Tuning a minibinder against a VRR-NUC domain

The starting design is a 69-residue helical minibinder that lays its first and third helices against a VRR-NUC domain-containing protein from Nitrosomonadaceae. All structures and binding outcomes here are computed, not measured.

Target sequence: MTVLRRAARVDANQSEIVEAFRKLGCSVLIISQLKNCCDLIVARGHTAAVEVKDGRLPPSKRQLTEGEMGFMHSWKGLYFIVESLDDVLRVVKELEA

Starting design: DEDEEQLRIMREIFEQALREFRGVEELYRRIDRFLERAREDRGEQSIEEIIRRFVRLLAEVIAEAQRRQ

Predicted structure:
Amino acid sequence: MTVLRRAARVDANQSEIVEAFRKLGCSVLIISQLKNCCDLIVARGHTAAVEVKDGRLPPSKRQLTEGEMGFMHSWKGLYFIVESLDDVLRVVKELEA
Amino acid sequence: DEDEEQLRIMREIFEQALREFRGVEELYRRIDRFLERAREDRGEQSIEEIIRRFVRLLAEVIAEAQRRQ
Repeated sequence: MTVLRRAARVDANQSEIVEAFRKLGCSVLIISQLKNCCDLIVARGHTAAVEVKDGRLPPSKRQLTEGEMGFMHSWKGLYFIVESLDDVLRVVKELEA
Repeated sequence: DEDEEQLRIMREIFEQALREFRGVEELYRRIDRFLERAREDRGEQSIEEIIRRFVRLLAEVIAEAQRRQ
């Protein structure tokens, strides 16, 4: 039996994150195949770049790479790191504002 | 050629966006023109810069398409 701790134990992979965004009414484009970039572009009113990390991994394995940090620092709009489905809800509220 | 693969991936992403975000053709023409020029721009900009410009433009187009719905 899997016991959920708060946000730290709610694990999801990219496909589950994308599905959650779409079910909440967001437009989602997967761009993770582009090098040194983010994983998703998500839109609902506003647009954000979204990096997806696997919340099931240890924290040291969920850090941004050098290339991802470069992208984040160059991005001039909304940017989020999403590690769980709870994070999806927070992002959607930010996009609707 | 790794850069050529990235150019192909950008085109594929754009084509997926066209399928998912209908109804804003003039906005998508901006992306199409960007992609047509991207191969030439490689001689003046790194592939990473071209990707960042592509993603920025794509995000702008998607946001506008979403607002029009």

From helix 1, the binder's Ile9, Met10, Ile13 and Ala17 cover a greasy patch formed by the target's Leu29, Ile31 and Leu34. From helix 3, Ile51, Phe54, Val55, Leu58, Ala59 and Ile62 cover the same patch and extend to the target's Ile41, Phe71 and Trp75. The binder's Gln6, Glu20, Arg52 and Gln66 add polar contacts around it.

1. The F21W/A59S variant, modelled with the target, appears to be a weaker binder than the start. The binder shifts pose, and Trp21 loses the contact that Phe21, in the loop after helix 1, makes with the target's Ser27. Ser59 stays against the target's Trp75 and hydrogen-bonds to the backbone of its Lys76. Either swap could be responsible, and neither is kept.

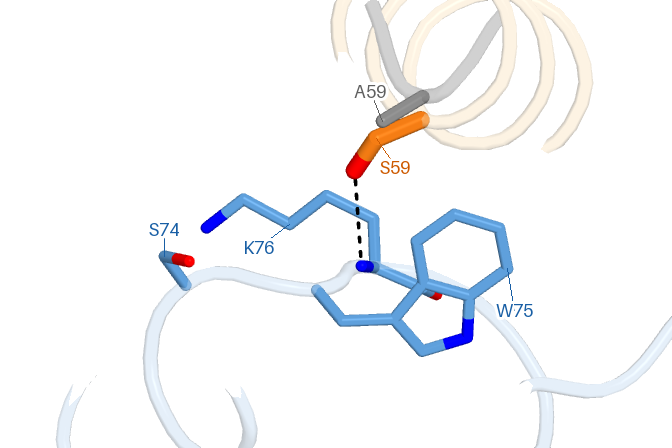
A59S near the target's Ser74, Trp75 and Lys76, with the old binder laid onto the new pose; in close-ups the old side chain is gray, the new one orange and target residues blue. Each close-up shows one of several predicted models, with close polar atoms joined by dashes; the description keeps to bonds found in a majority of the models.

2. With I9L/R56K, predicted affinity holds. Leu9 still meets the target's Gln33 but no longer its Leu34, and Lys56 only grazes its Trp75, whereas Arg56 rests on its Lys76. These contacts seem to have some slack. The start remains the best design so far.

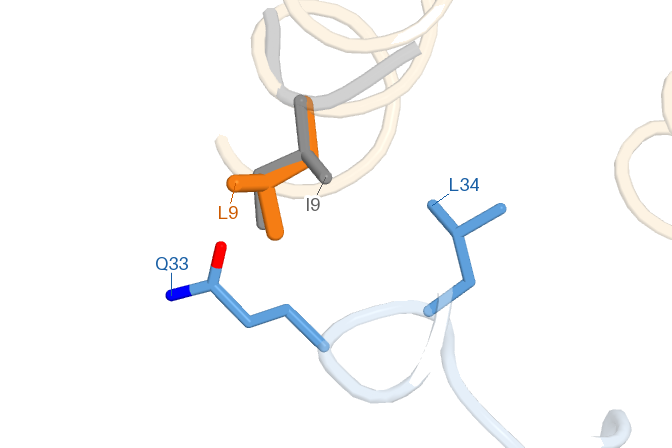
I9L beside the target's Gln33 and Leu34.

3. The I9R/V55P change hurts predicted binding. Arg9 gives up the target's Leu34 for a hydrogen bond to the Gln33 backbone. Pro55, in helix 3, keeps the target's Ile31 and Phe71 and adds Cys37, but loses Ile41 and Trp75. Thinner hydrophobic packing and proline's strain on a helix are plausible causes, and the pair is dropped.

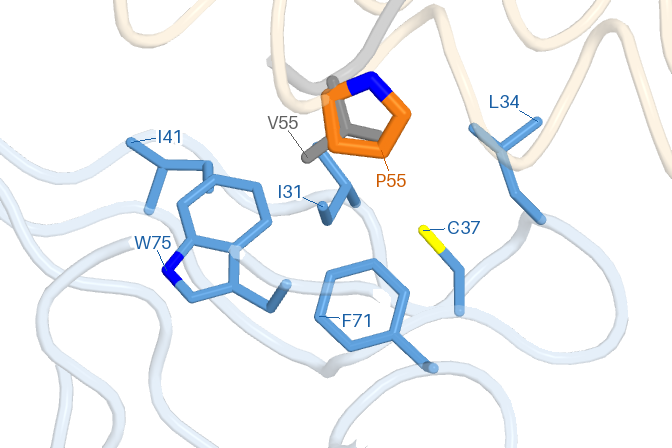
V55P among the target's Ile31, Leu34, Cys37, Ile41, Phe71 and Trp75.

4. According to the model, Q6L/F21Y probably leaves affinity about where it was. Leucine cannot make Gln6's hydrogen bonds to the backbone of the target's Gln33 and Lys35. Tyr21, however, keeps a ring against the target's Ser27 and adds a hydrogen bond to it. Loss and gain may cancel, or both may be small. The start stays.

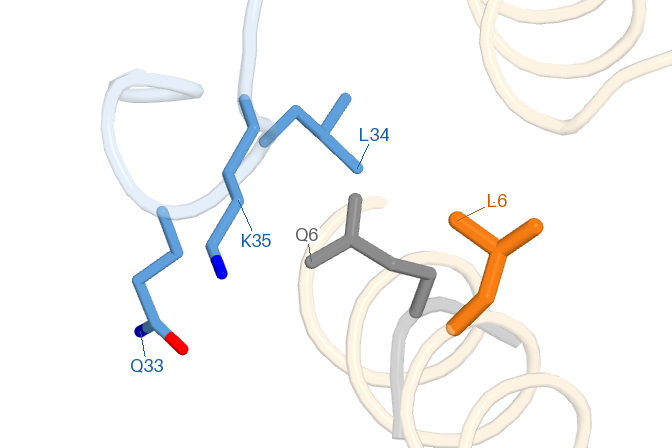
Q6L next to the target's Gln33, Leu34 and Lys35.

5. Build Q16E/F21R into this binder, and the target is expected to find it a looser partner. The pose changes: position 16 leaves the target's Leu29 for Ala43, Arg44 and Gly45, and Arg21 finds no lasting contact. New charges near a hydrophobic patch may favor a different seating. Both swaps are discarded.

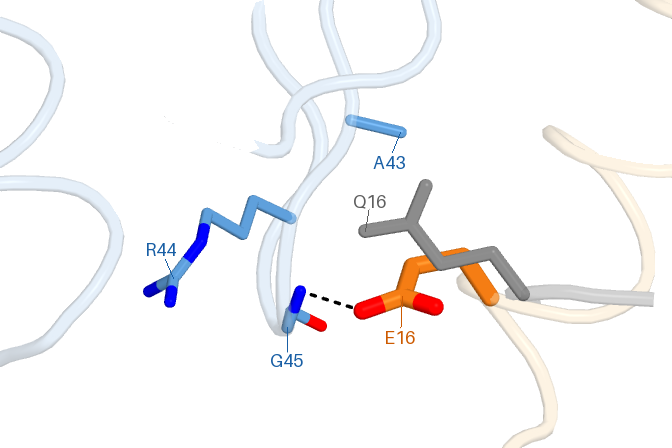
Q16E by the target's Ala43, Arg44 and Gly45, with the old binder laid onto the new pose.

6. For R52Y/V55Y, predicted affinity is compromised. Tyr52 touches only the target's Ser74, losing arginine's hydrogen bond to the Gly70 backbone and its contact with Phe71. Tyr55 hydrogen-bonds to that same Ser74 but leaves the target's Ile31, Ile41 and Trp75. The ring may be too large for valine's niche, though either swap could explain the decline. Neither goes forward.

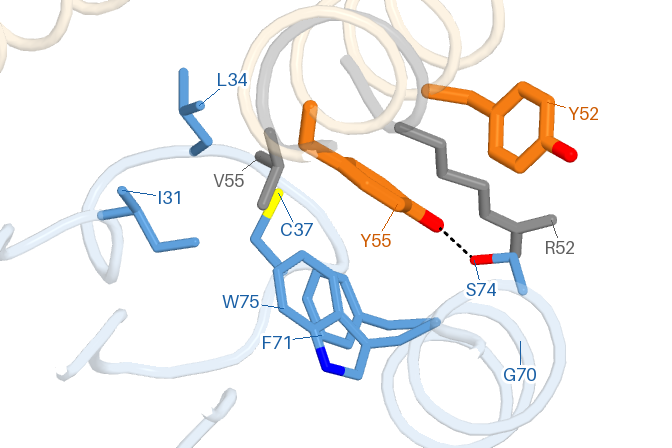
R52Y and V55Y facing the target's Ile31, Cys37, Gly70, Phe71, Ser74 and Trp75.

7. In the modelled complex, the R56H/A63P variant seems to bind no differently. His56 lies on the target's Trp75 and hydrogen-bonds to its Lys76 backbone, while Pro63 firms up a faint contact with its Thr47. Proline may be easier to accommodate this late in helix 3, but the new contacts bring no clear gain and the start is retained.

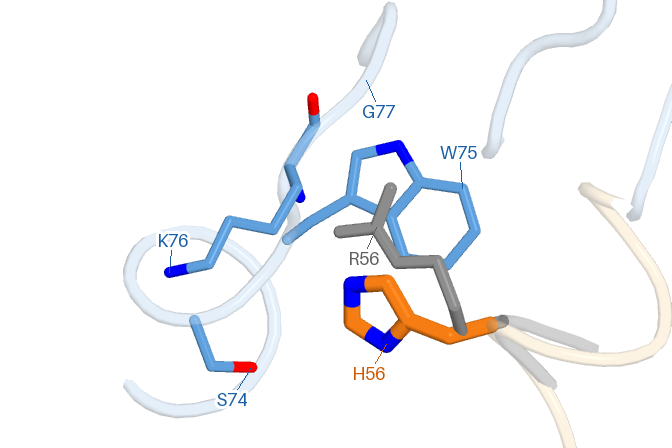
R56H alongside the target's Ser74, Trp75, Lys76 and Gly77.

8. As a result of F21K/R56V, computed affinity decreases. Lys21 hydrogen-bonds to the target's Ser27 without packing against it as phenylalanine does, and Val56 settles on the target's Trp75. The salt bridge from the binder's Glu20 to the target's Arg22 also disappears, so the disturbance may spread along the end of helix 1. The variant is set aside.

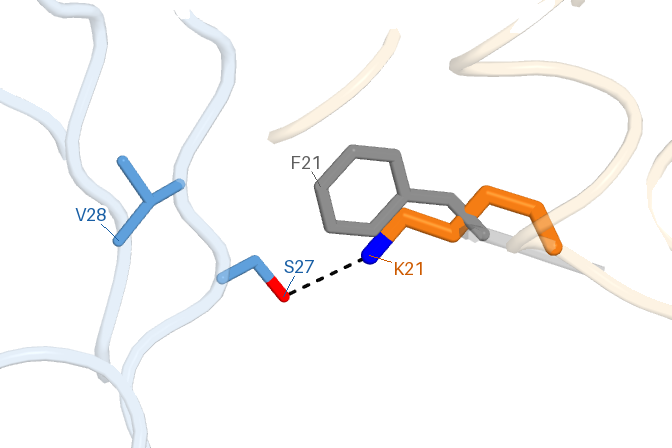
F21K near the target's Ser27 and Val28.

9. The I47D/A63N change is neutral for predicted binding. Position 47, in helix 3, has no lasting target contact as either residue, and Asn63 only brushes the target's Gly45, His46 and Thr47. Both appear too peripheral to matter much. The start is still the best design so far.

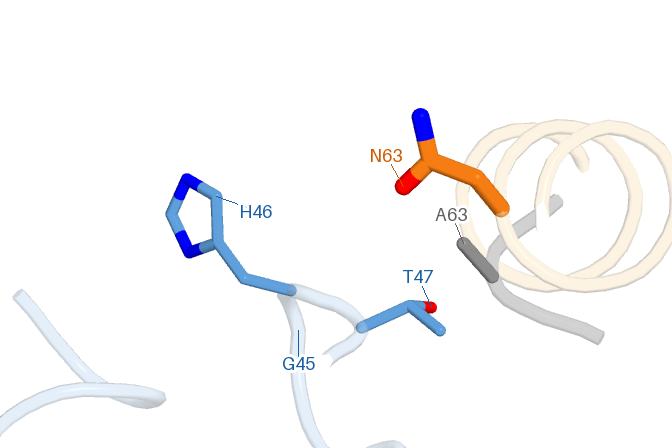
A63N beside the target's Gly45, His46 and Thr47.

10. By the model's estimate, F21I/R52A probably lowers affinity. Ile21 preserves the packing on the target's Ser27, but Ala52 is too short to reach the target's Gly70, Phe71 or Ser74. The binder's Val55 also slips off the target's Ile41. Losing arginine is the likelier cause, although it is not tested alone. The pair is not adopted.

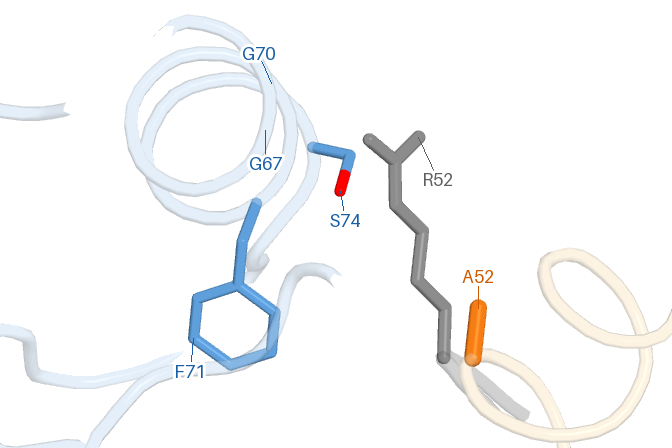
R52A opposite the target's Gly67, Gly70, Phe71 and Ser74.

11. Given Q6W/L58D, the binder is predicted to be a far looser partner. No reliable pose emerges, so there are no new contacts to read. Leu58 normally rests on the target's Leu29, where burying a charged aspartate should be costly, and tryptophan cannot reproduce Gln6's pair of backbone hydrogen bonds. Both swaps are dropped.

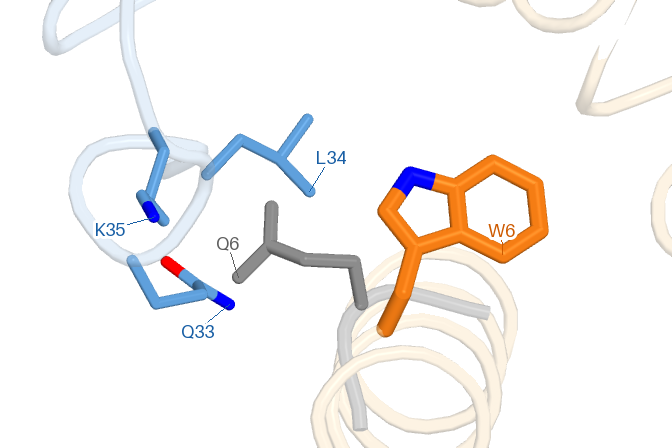
Q6W with the target's Gln33, Leu34 and Lys35.

12. For Q6M/F21W, predicted affinity is severely compromised. The binder takes another pose, with Met6 away from the target's Gln33–Lys35 loop and just skimming its Leu29, and Trp21 without a stable contact. Since variant 4 tolerates losing Gln6 and variant 1 also moves with Trp21, suspicion falls on the bulky tryptophan. The start stands.

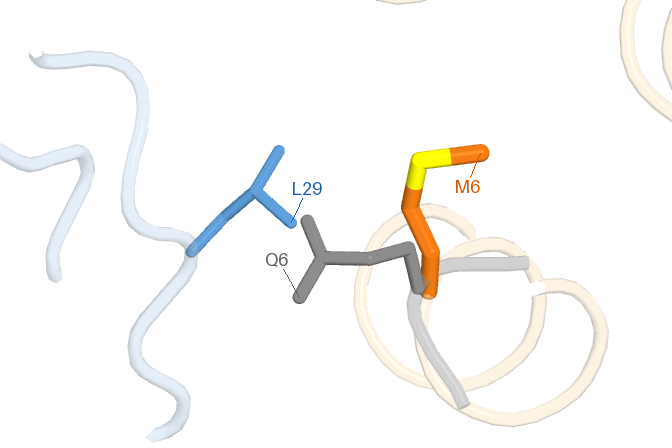
Q6M near the target's Leu29, with the old binder laid onto the new pose.

13. The F21L/R56V variant seems, as modelled, to bind about as well as the start, and does not replace it. Leu21 lightly touches the target's Ser27, and Val56 its Trp75. Variant 8 differs only in having lysine at 21, which points to that residue as its problem. Position 21 may need a moderate, uncharged side chain more than a close contact.

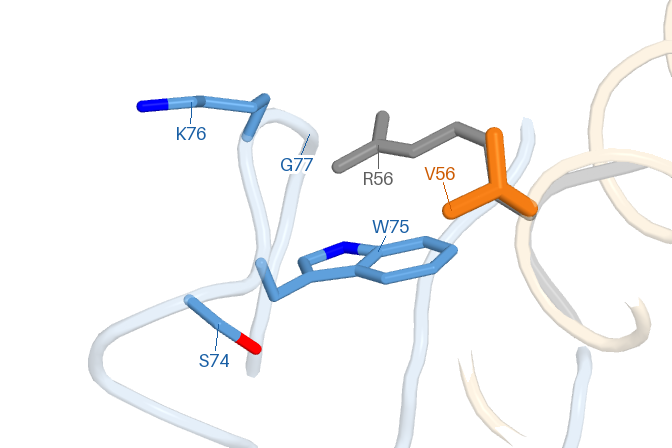
R56V by the target's Ser74, Trp75, Lys76 and Gly77.

14. Following R52G/R56M, predicted affinity falls. Met56 lies against the target's Trp75, but Gly52 loses all of arginine's contacts and may loosen helix 3 too. Position 56 has accepted several residues, while every variant lacking Arg52 has declined, so glycine is the likelier cause. Neither swap is kept.

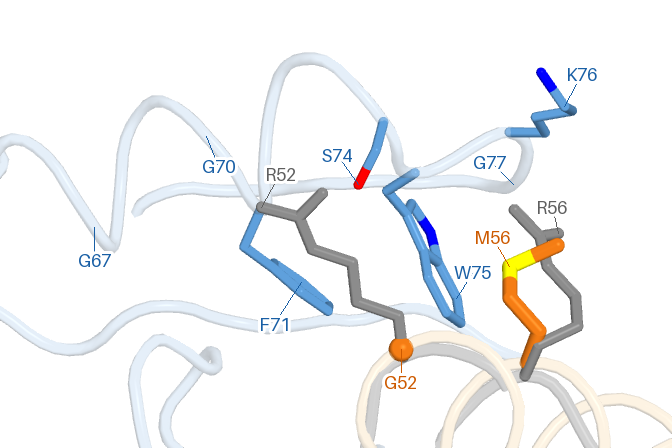
R52G and R56M across from the target's Gly70, Phe71, Ser74, Trp75 and Lys76.

15. The I62L/Q66R change helps predicted binding. Leu62 stays on the target's Leu29. Arg66, near the end of helix 3, keeps glutamine's contacts with the target's Ser27 and Ala43, packs against its Arg44, and adds hydrogen bonds to the backbone of its Gly25 and Arg44. That longer reach plausibly outweighs the nearby positive charge, though Leu62 may contribute too. This becomes the best design so far.

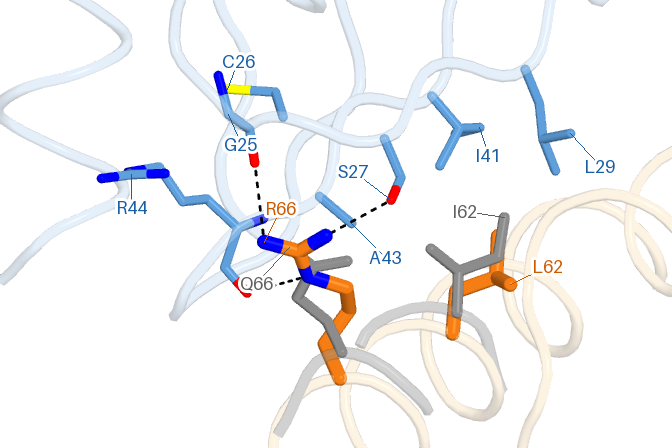
I62L and Q66R against the target's Gly25, Ser27, Leu29, Ile41, Ala43 and Arg44.

16. In the model, E20Q/R39E probably boosts affinity over variant 15. Gln20 trades the salt bridge with the target's Arg22 for a hydrogen bond to the backbone of its Val28, and the binder's Gln16 bonds to the target's Ile30 backbone. An amide suits such a strand because it can both donate and accept hydrogen bonds. Position 39, in helix 2, has no lasting target contact before or after, but could act through charge or folding. Both swaps carry forward.

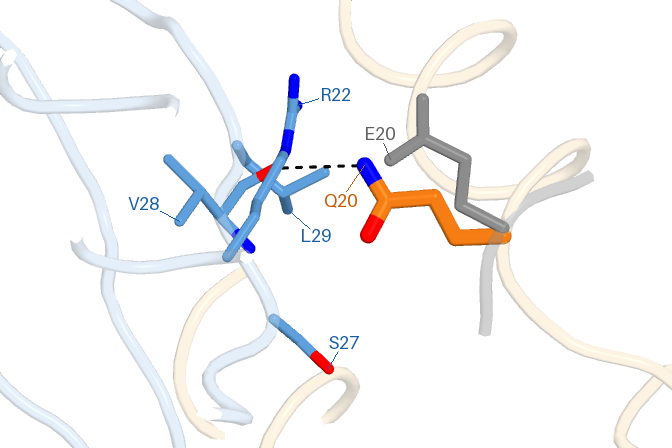
E20Q beside the target's Arg22, Ser27, Val28 and Leu29.

17. Add E2K/E12K to variant 16, and the target is expected to find it a much looser partner. Lys2 loses the salt bridge that Glu2 makes with the target's Lys35 in that design. The pose changes, taking position 12 from the fringe of the target's Gln33 to its Ser27. Extra positive charge on helix 1 may be repelled by the Lys35 loop. The pair is discarded.

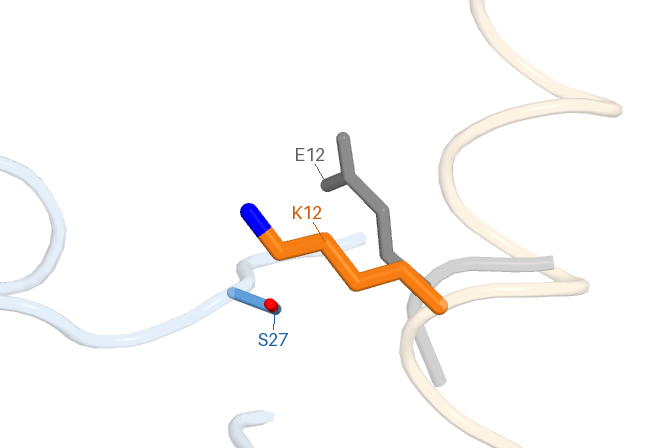
E12K near the target's Ser27, with the old binder laid onto the new pose.

18. For F21W/L58A, predicted affinity is sharply compromised relative to variant 16. The binder reseats, Trp21 leaves the target's Ser27, and Ala58 no longer reaches its Leu29. Shrinking leucine probably leaves a hydrophobic gap, but Trp21 has accompanied a changed pose each time, so the blame cannot be divided. Neither swap is kept.

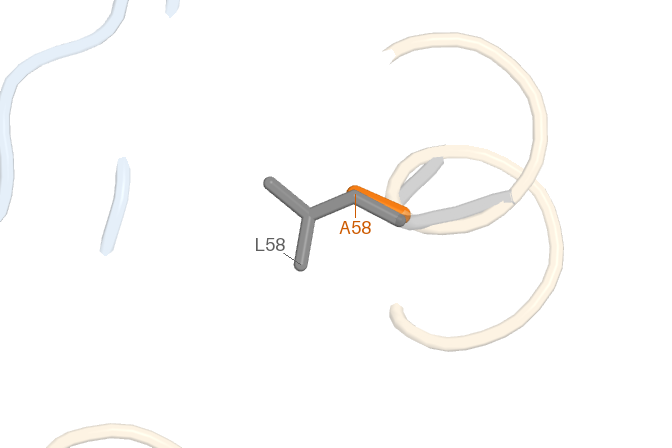
L58A with the old binder laid onto the new pose and no target residue close enough to draw.

The best design overall is variant 16, carrying E20Q/R39E/I62L/Q66R. It is predicted to bind better than the start, with a confidently modelled interface.

Final design: DEDEEQLRIMREIFEQALRQFRGVEELYRRIDRFLERAEEDRGEQSIEEIIRRFVRLLAEVLAEARRRQ

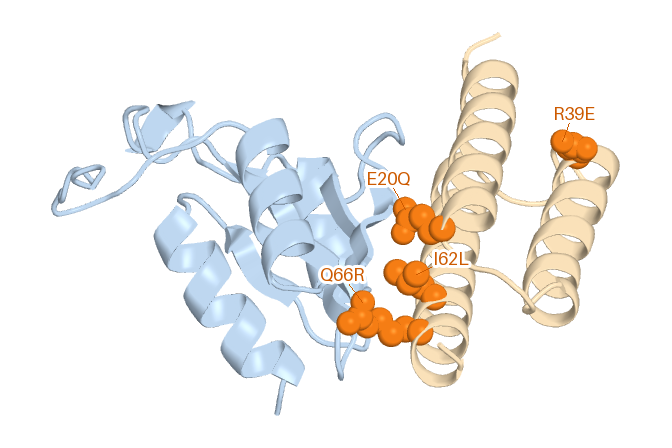
The whole final complex, with the target pale blue, the binder pale orange and side chains that differ from the start as orange spheres.

So what does this target want? The predictions favor hydrophobic cover over its Leu29, Ile31, Leu34, Ile41, Phe71 and Trp75, supplied by the binder's Ile9, Ile13, Ala17, Ile51, Phe54, Val55, Leu58, Ala59 and Leu62. Within that set, they favor compact valine at 55 and full-sized leucine at 58.

Around the rim, they favor side chains that reach the target's backbone: Arg52 to Gly70, Arg66 to Gly25 and Arg44, Gln16 to Ile30 and Gln20 to Val28. An acidic residue at binder position 2 complements the target's Lys35. Position 21 appears comfortable with phenylalanine, tyrosine or leucine, and positions 47, 56 and 63 look permissive.

Because the swaps come in pairs, most single-residue lessons are inferences. With that caution, the predictions argue against tryptophan or a positive charge at 21, replacing Arg52, proline or tyrosine at 55, a small or charged residue at 58, and lysines at 2 and 12 together.